Designing a nanobody against a bacterial RelE/ParE family toxin

The target is a bacterial type II toxin-antitoxin system RelE/ParE family toxin.

Target sequence: MFYKVLYKKEAKKFIKKNKIYGIKFMKAFDEISKDKNKIFEYDIKKYIHKDYYDIFRMRIGDYRAIFRIIDTEIVILVFDIDSRGEIYKK

Starting nanobody, numbered sequentially along the chain: EVQLVESGGGLVQPGGSLRLSCAASRFLFWLYSMYWVRQAPGKGLEWVSEISHNGGTTKYPDSVKGRFTISRDNAKNTLYLQMNSLRPEDTAVYYCAAGFALSRGGPGSGGFDYRGQGTLVTVSS

Predicted starting complex, target first:
């Protein structure tokens, strides 16, 4: 069973601007969507959020993706991808 | 809020058996290693069992090895502990606990991400 990967506005902007890391993040989420055990191959930590318990941060190089795994809808929702300094300002 | 709710405790005679359950909700259970820990009256917490996020690895201290079996059902978000050949020294409050599987800390590092309220097991004649 495959998860659907959805990219929100800020994540889409990053992917368009940074092709190298945009592709790296898209590949990572595609792999995880097809085999959720692949998540253990990536540098992922919990992301503290006031409204959600299922938000995570994936690091690749100097960039971070903030995403949510919604098991009830079988969806991975990527909110944002940015540099270390920029992503924590938001 | 994250919830871990233990059940199945009670009074049992030495040599008896109990099966504990831990119902998990409001977190992604399949991303967590799960643990049973216990606290006997007047004692500190003692690690009792560990199971990896996918159930592929289980661990026990010598004090319970061969008598206790940890298992999990990721489809039901439930952790189990089958306790056989119970002894009076197994008397304790039993807690289930969860650690994020991508973290490097274990139970010995002093922290779980979540811990339940506990269920009392009394082994007595």
């Amino acid at each position: 069973m495959f998860y659907k990967v959805l990219y929100k506005k800020e994540a889409k902007k990053f992917i368009k601007k940074n092709k190298i890391y945009g592709i790296k993040f898209m590949k990572a989420f595609d792999e995880i969507s097809k085999d959720k055990n692949k998540i253990f191959e990536y540098d992922i930590k919990k992301y503290i959020h006031k409204d959600y318990y299922d938000i995570f941060r994936m690091r690749i190089g100097d960039y971070r993706a903030i995403f949510r795994i919604i098991d009830t809808e079988i969806v991975i929702l990527v909110f944002d991808i940015d540099s270390r300094g920029e992503i924590y300002k938001k | 809020e994250v919830q871990l709710v233990e059940s199945g405790g009670g009074l049992v005679q030495p040599g008896g058996s109990l099966r504990l359950s831990c119902a998990a909700s409001r977190f992604l259970f399949w991303l967590y290693s799960m643990y049973w820990v216990r606290q006997a009256p007047g004692k500190g917490l003692e690690w009792v069992s560990e199971i990896s996020h996918n159930g592929g690895t289980t661990k026990y201290p010598d004090s319970v090895k061969g008598r206790f079996t940890i298992s999990r059902d990721n489809a039901k978000n439930t952790l189990y502990l089958q306790m056989n050949s119970l002894r009076p020294e197994d008397t304790a409050v039993y807690y289930c606990a969860a650690g994020f599987a991508l973290s490097r800390g274990g139970p010995g590092s002093g922290g779980f991400d979540y811990r339940g309220q506990g269920t009392l097991v009394t082994v007595s004649s």

All structures and effects described here are computed predictions, and none has been measured in the lab.

What happens when the nanobody takes on R26K, F27W, W30Y and Y114A?

Result: The changes are expected to reduce affinity sharply, so the starting design stays. The variant has no reliable pose. Originally, binder W30 in CDR1 rests against target K36 and I39 and hydrogen bonds to D71, while binder Y114 in CDR3 bonds to target K46. Alanine cannot make the latter bond, and tyrosine may fit the tryptophan's site poorly.

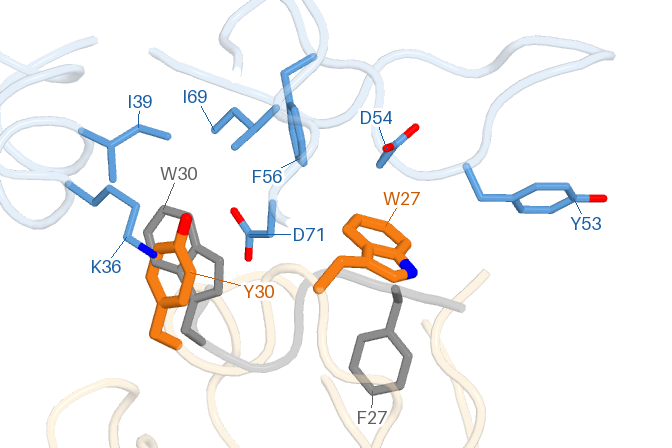
W30Y and F27W near target K36, I39, Y53 and D71, with old side chains gray, new ones orange and target residues blue. Throughout, dashed lines are the polar contacts of just the one model drawn; some don't hold up in repeat predictions, and the text doesn't count them.

How about L31W, H53W, F100E and D113E?

Result: This set is also expected to reduce affinity greatly and is dropped. No dependable pose emerges. In the starting design, binder L31 meets target I39, F40 and F56, and binder F100 lies against target K45, K46 and F56. Tryptophan may crowd the first site, while glutamate gives up the aromatic surface at the second.

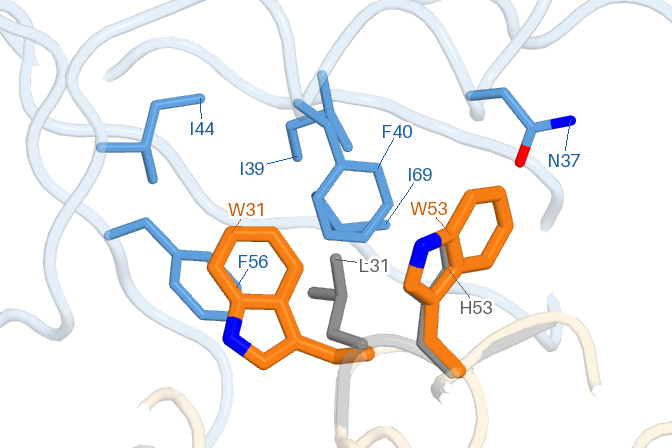
L31W and H53W, overlaid on the earlier pose beside target I39, F40 and F56.

What do L28S, S103T and G110L do?

Result: Affinity is expected to stay about the same, and the starting design is kept. Binder L28 sits against target D54, F56, I69 and D71, whereas serine hydrogen bonds to both aspartates. Binder Y32 also gains a bond to target D54, while binder D113 loses its salt bridge to target K46. These gains and losses may cancel. Positions 103 and 110 make no lasting contact.

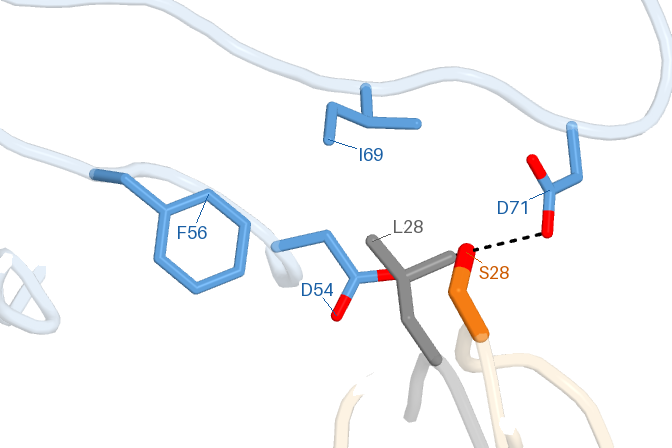
L28S among target D54, F56, I69 and D71.

What if L28N is combined with R26S and G106P?

Result: This variant is expected to enhance affinity and becomes the best design so far. Binder N28 hydrogen bonds to target D71 and the backbone of I69, and its own backbone bonds to D54. Binder Y32 gains bonds to target K46 and D54, and binder Y114 to D54. Binder S26 gives up the contact with target Y53, and binder P106 has no steady partner. An amide plausibly suits this acidic site better than leucine, although its effect is not isolated.

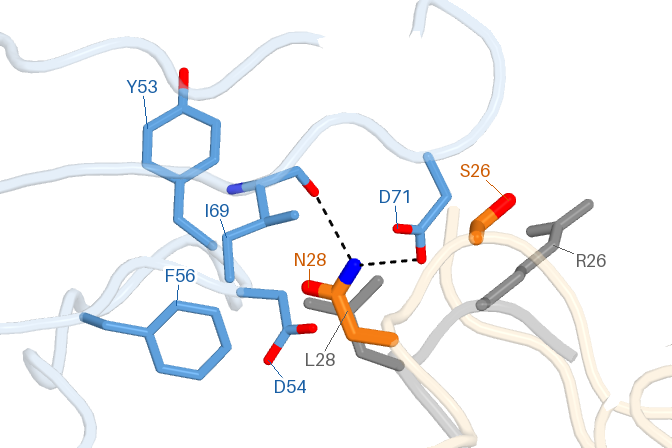
L28N and R26S with target Y53, D54, I69 and D71.

How does that design respond to F27N, Y32L, L102R and R104Q?

Result: A large reduction in affinity is expected, and the changes are discarded. The variant cannot be placed with confidence. Leucine lacks the hydroxyl that lets binder Y32 bond to target K46 and D54, and arginine brings a charge where binder L102 touched the hydrophobic target residues F40 and I44. Either could contribute.

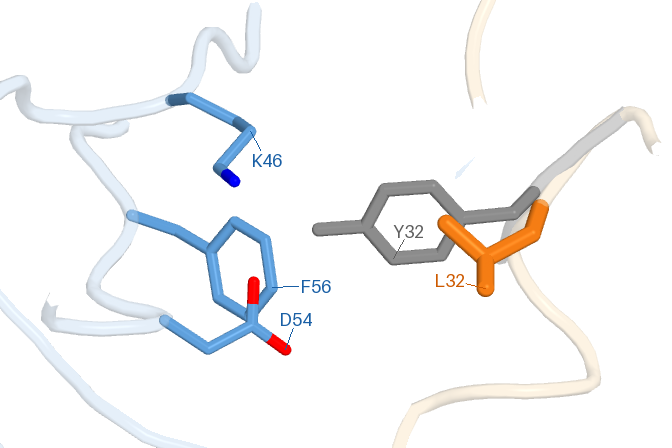
Y32L, overlaid on the earlier pose near target K46, D54 and F56.

What comes of S33N, G56M, G99R and G111D in the binder?

Result: Together they are expected to enhance affinity, and all four are carried forward. None of these loop positions touches the target steadily, before or after. Elsewhere, binder E1 gains contact with target Y53 and binder D113 loses its salt bridge to target K46. The contacts do not explain the gain, though replacing glycines might make the loops less flexible.

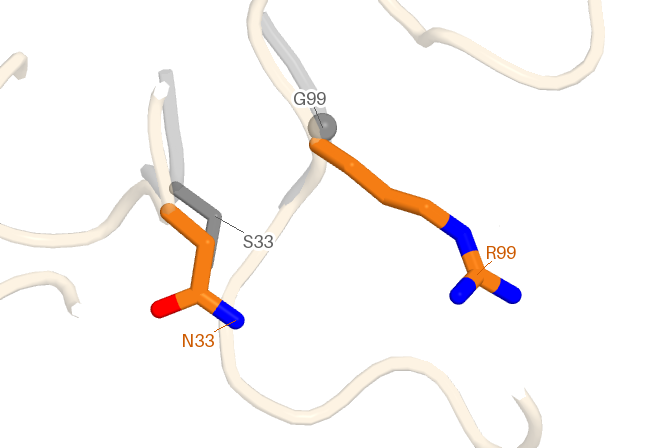
S33N and G99R, with no target residue close enough to draw.

What about N28P and S103N, along with the reversions N33S and D111G?

Result: The combination is expected to reduce affinity substantially and is set aside. Proline at binder position 28 leans on target D54 and F56, but asparagine's hydrogen bonds to D54, I69 and D71 are gone. Proline has neither a backbone NH nor a polar side chain, which offers a likely reason. The other changes, away from steady contact, may matter too.

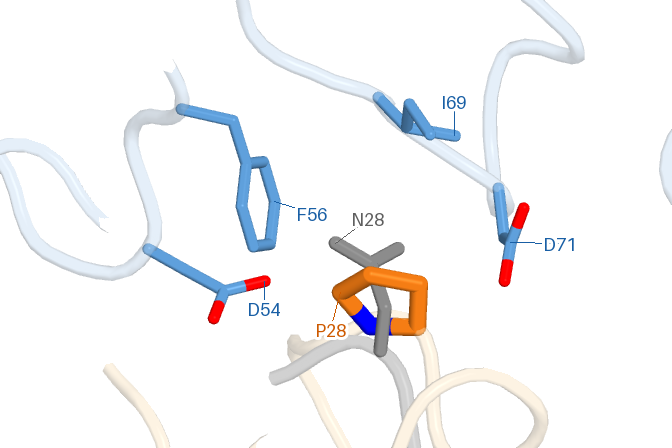
N28P beside target D54, F56, I69 and D71.

How do N28K, H53I, F100Q and Y114Q fare?

Result: They are expected to reduce affinity severely and are not kept. With no trustworthy pose, only the old contacts offer clues. Lysine might seem suited to target D54 and D71, but it probably cannot reproduce asparagine's bonding geometry. The variant also removes the rings of binder H53, which met target F40, and binder F100, which covered the target stretch from I44 to K46.

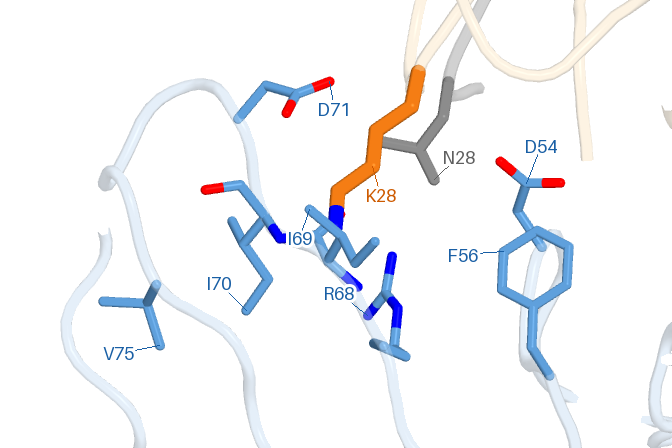
N28K, overlaid on the earlier pose among target D54, F56, I69 and D71.

What follows from N28A, W30F and F100L?

Result: Expected affinity is greatly reduced, so the best design so far stands. The pose is uncertain. Alanine and phenylalanine lack the side-chain donors with which binder N28 and W30 bond to target D71, and leucine offers target F56 no ring. Hydrophobic character alone appears insufficient across these positions.

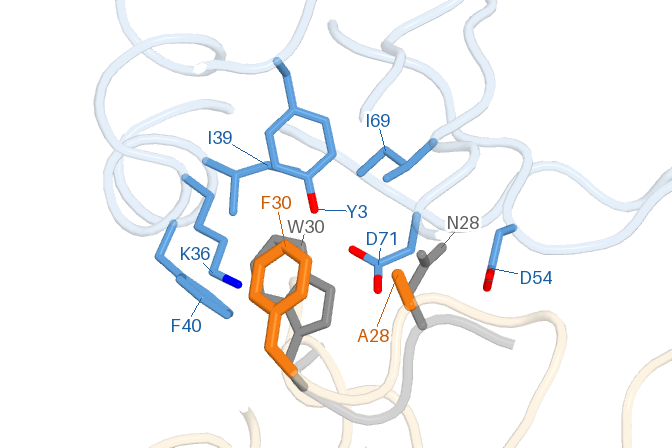
W30F and N28A near target K36, I39, D54 and D71.

Do L31V, Y32F, D113E and Y114W shift the balance?

Result: They are expected to leave affinity roughly unchanged and are not adopted. Valine keeps leucine's contacts with target I39, F40 and F56. Binder F32 and W114 lose the tyrosines' hydrogen bonds but lie against target K46, with W114 also reaching Y53. Binder E113 only grazes K46, as the aspartate did. Aromatic packing may compensate for the missing bonds.

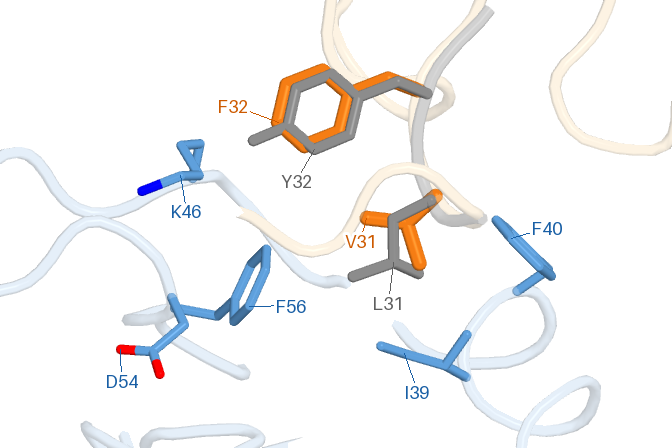
L31V and Y32F with target I39, F40, K46, D54 and F56.

What is the effect of Y32N, H53N and L102F?

Result: This trio is expected to reduce affinity steeply and is left behind. No convincing pose is found. Asparagine has no ring and may be too short to bridge target K46 and D54 as binder Y32 did. Binder H53 and L102 both touched target F40, so changing them together could also disturb the fit around that ring.

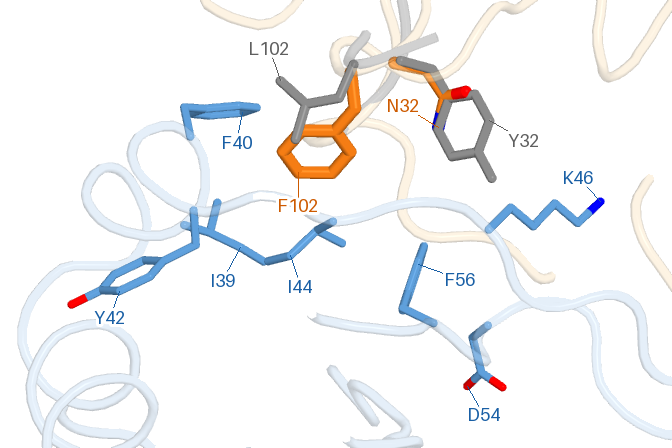
L102F and Y32N near target F40, I44, K46 and D54.

Where do N28T, F100D and A101S lead?

Result: A major reduction in affinity is expected, and the best design so far is retained. The variant lacks a reliable pose. Binder F100 had covered target I44, K45, K46 and F56, while binder A101 only brushed target F40. Despite the nearby lysines, aspartate is probably a poor substitute for a broad nonpolar ring. Threonine may also disrupt the bonds at position 28.

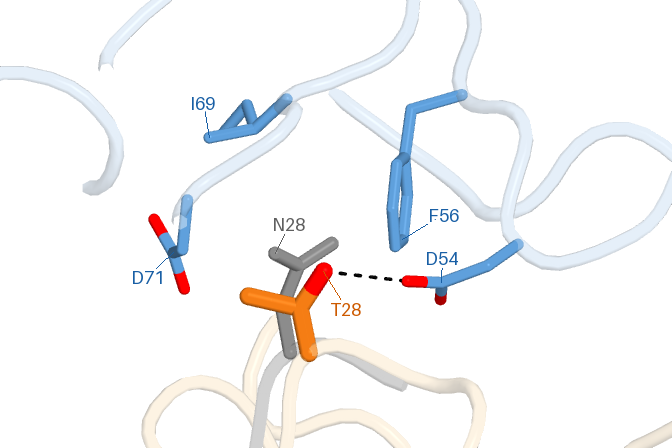
N28T beside target D54, F56, I69 and D71.

What happens with L31M, S103T, G105V and G110L?

Result: These changes are expected to enhance affinity, giving a new best design so far. Binder M31 keeps contact with target I39 and F56 but leaves F40. Binder Y32 shifts its packing from target D54 to F56, and binder D113 settles against target K46, while binder E1 and V2 lose contact with target Y53. Flexible methionine may let its neighbors fit better, but the three CDR3 changes could contribute even without steady contacts.

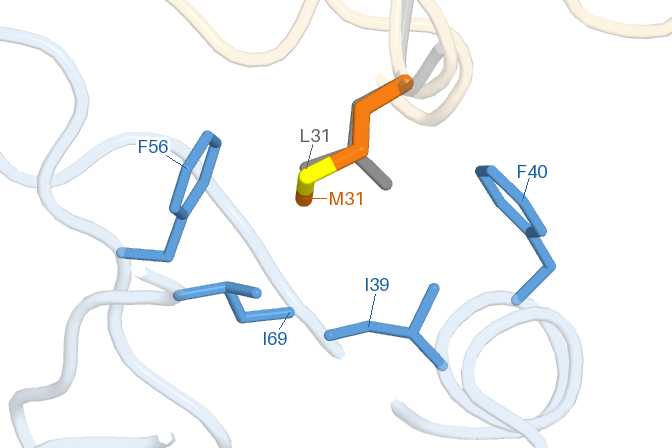
L31M among target I39, F40, F56 and I69.

What do F27N, M31F, F100L and Y114G bring?

Result: They are expected to reduce affinity heavily, and none is carried forward. The variant's position on the target is unclear. Beforehand, binder F27 touches target D54, binder M31 sits against target I39 and F56, and binder F100 and Y114 both meet target K46. A rigid phenylalanine may crowd the methionine's site, while the other three changes each remove an aromatic ring from the interface.

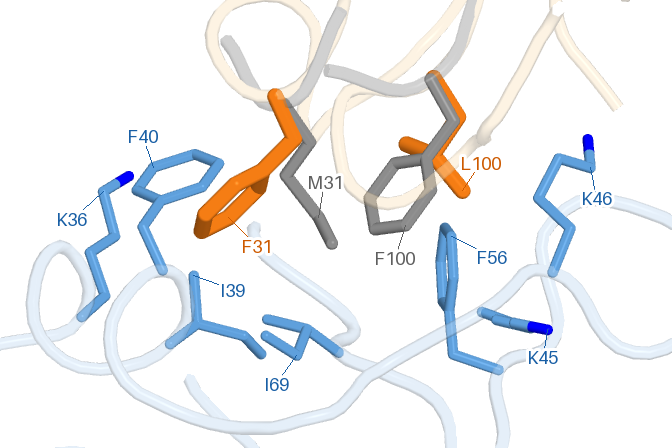
F100L and M31F, overlaid on the earlier pose near target I39, K45, K46 and F56.

How does the best design so far handle F27N, N28T, M31L and D113E?

Result: The variant is expected to reduce affinity markedly and is rejected. Binder T28 bonds to target D54 but merely touches I69 and D71, and binder position 27 moves from D54 to D71. Binder W30 also loses its bond to target D71 and its contact with I69. Binder L31 regains target F40 and binder E113 stays against target K46, so the lost bonding around D71 seems the likeliest cause.

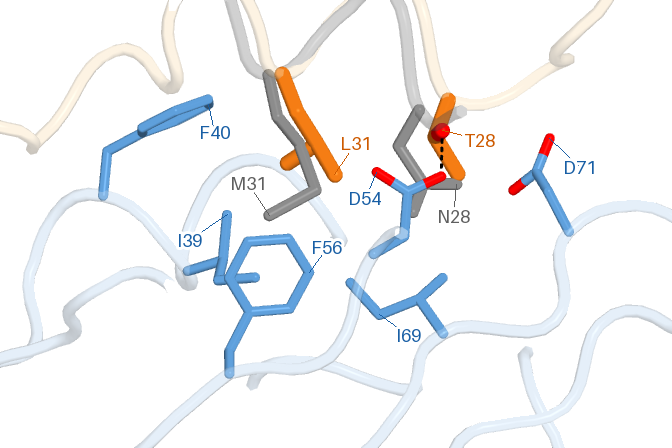
M31L and N28T with target I39, F40, D54, F56, I69 and D71.

What if S26R, N28L, M31L and M56G return four positions to their starting residues?

Result: The reversions are expected to reduce affinity, so they are not kept. Binder R26 touches target Y53 again, and binder L31 recovers target F40. Binder L28, however, only rests against target D54, F56, I69 and D71, without asparagine's hydrogen bonds. Its neighbors suffer too: binder F27 leaves target D54, binder W30 leaves target I69, and binder Y32 loses its bond to target K46. The restored packing apparently cannot make up for these losses.

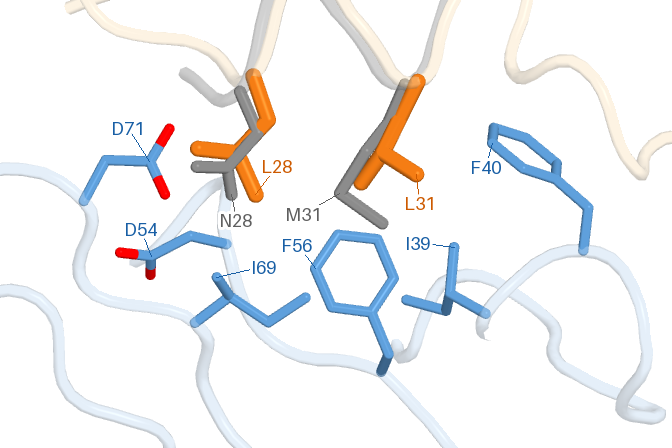
N28L and M31L with target I39, F40, D54, F56, I69 and D71.

The best design overall carries R26S, L28N, L31M, S33N, G56M, G99R, S103T, G105V, G106P, G110L and G111D. Together these are expected to enhance affinity greatly over the start, and the interface is predicted with confidence.

Final nanobody: EVQLVESGGGLVQPGGSLRLSCAASSFNFWMYNMYWVRQAPGKGLEWVSEISHNGMTTKYPDSVKGRFTISRDNAKNTLYLQMNSLRPEDTAVYYCAARFALTRVPPGSLDFDYRGQGTLVTVSS

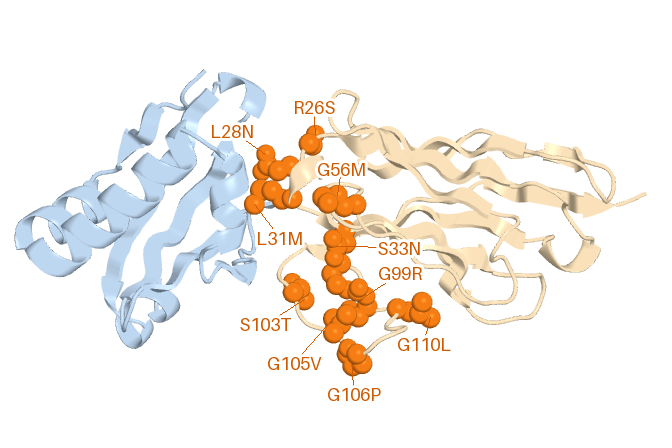
The whole final complex, with the target pale blue, the binder pale orange and side chains that differ from the start as orange spheres.

So what does this target want from a binder? The predictions favor hydrogen bonds to target D54, D71 and K46, alongside nonpolar cover for target I39, F40 and F56. CDR1 supplies much of both. Asparagine is the favored residue at binder position 28, where it links both target aspartates and the backbone of I69. Tryptophan at binder position 30 combines broad packing with a further bond to target D71. Binder position 31 appears to suit a moderate nonpolar side chain such as methionine, leucine or valine, and position 32 an aromatic ring.

In the other loops, the predictions favor keeping binder F100 across target I44, K45, K46 and F56, binder H53 and L102 against target F40, and an aromatic residue at binder position 114 beside target K46. A salt bridge to that lysine seems dispensable. Every adopted variant also replaces at least one loop glycine that has no steady target contact, which hints that loop shape matters.

The changes to avoid are replacing binder N28, W30 or F100, putting a bulky ring at position 31, and removing the ring at position 27, 32 or 114. Every variant containing one of these is expected to reduce affinity, although each comes with other changes, so its individual share remains an inference.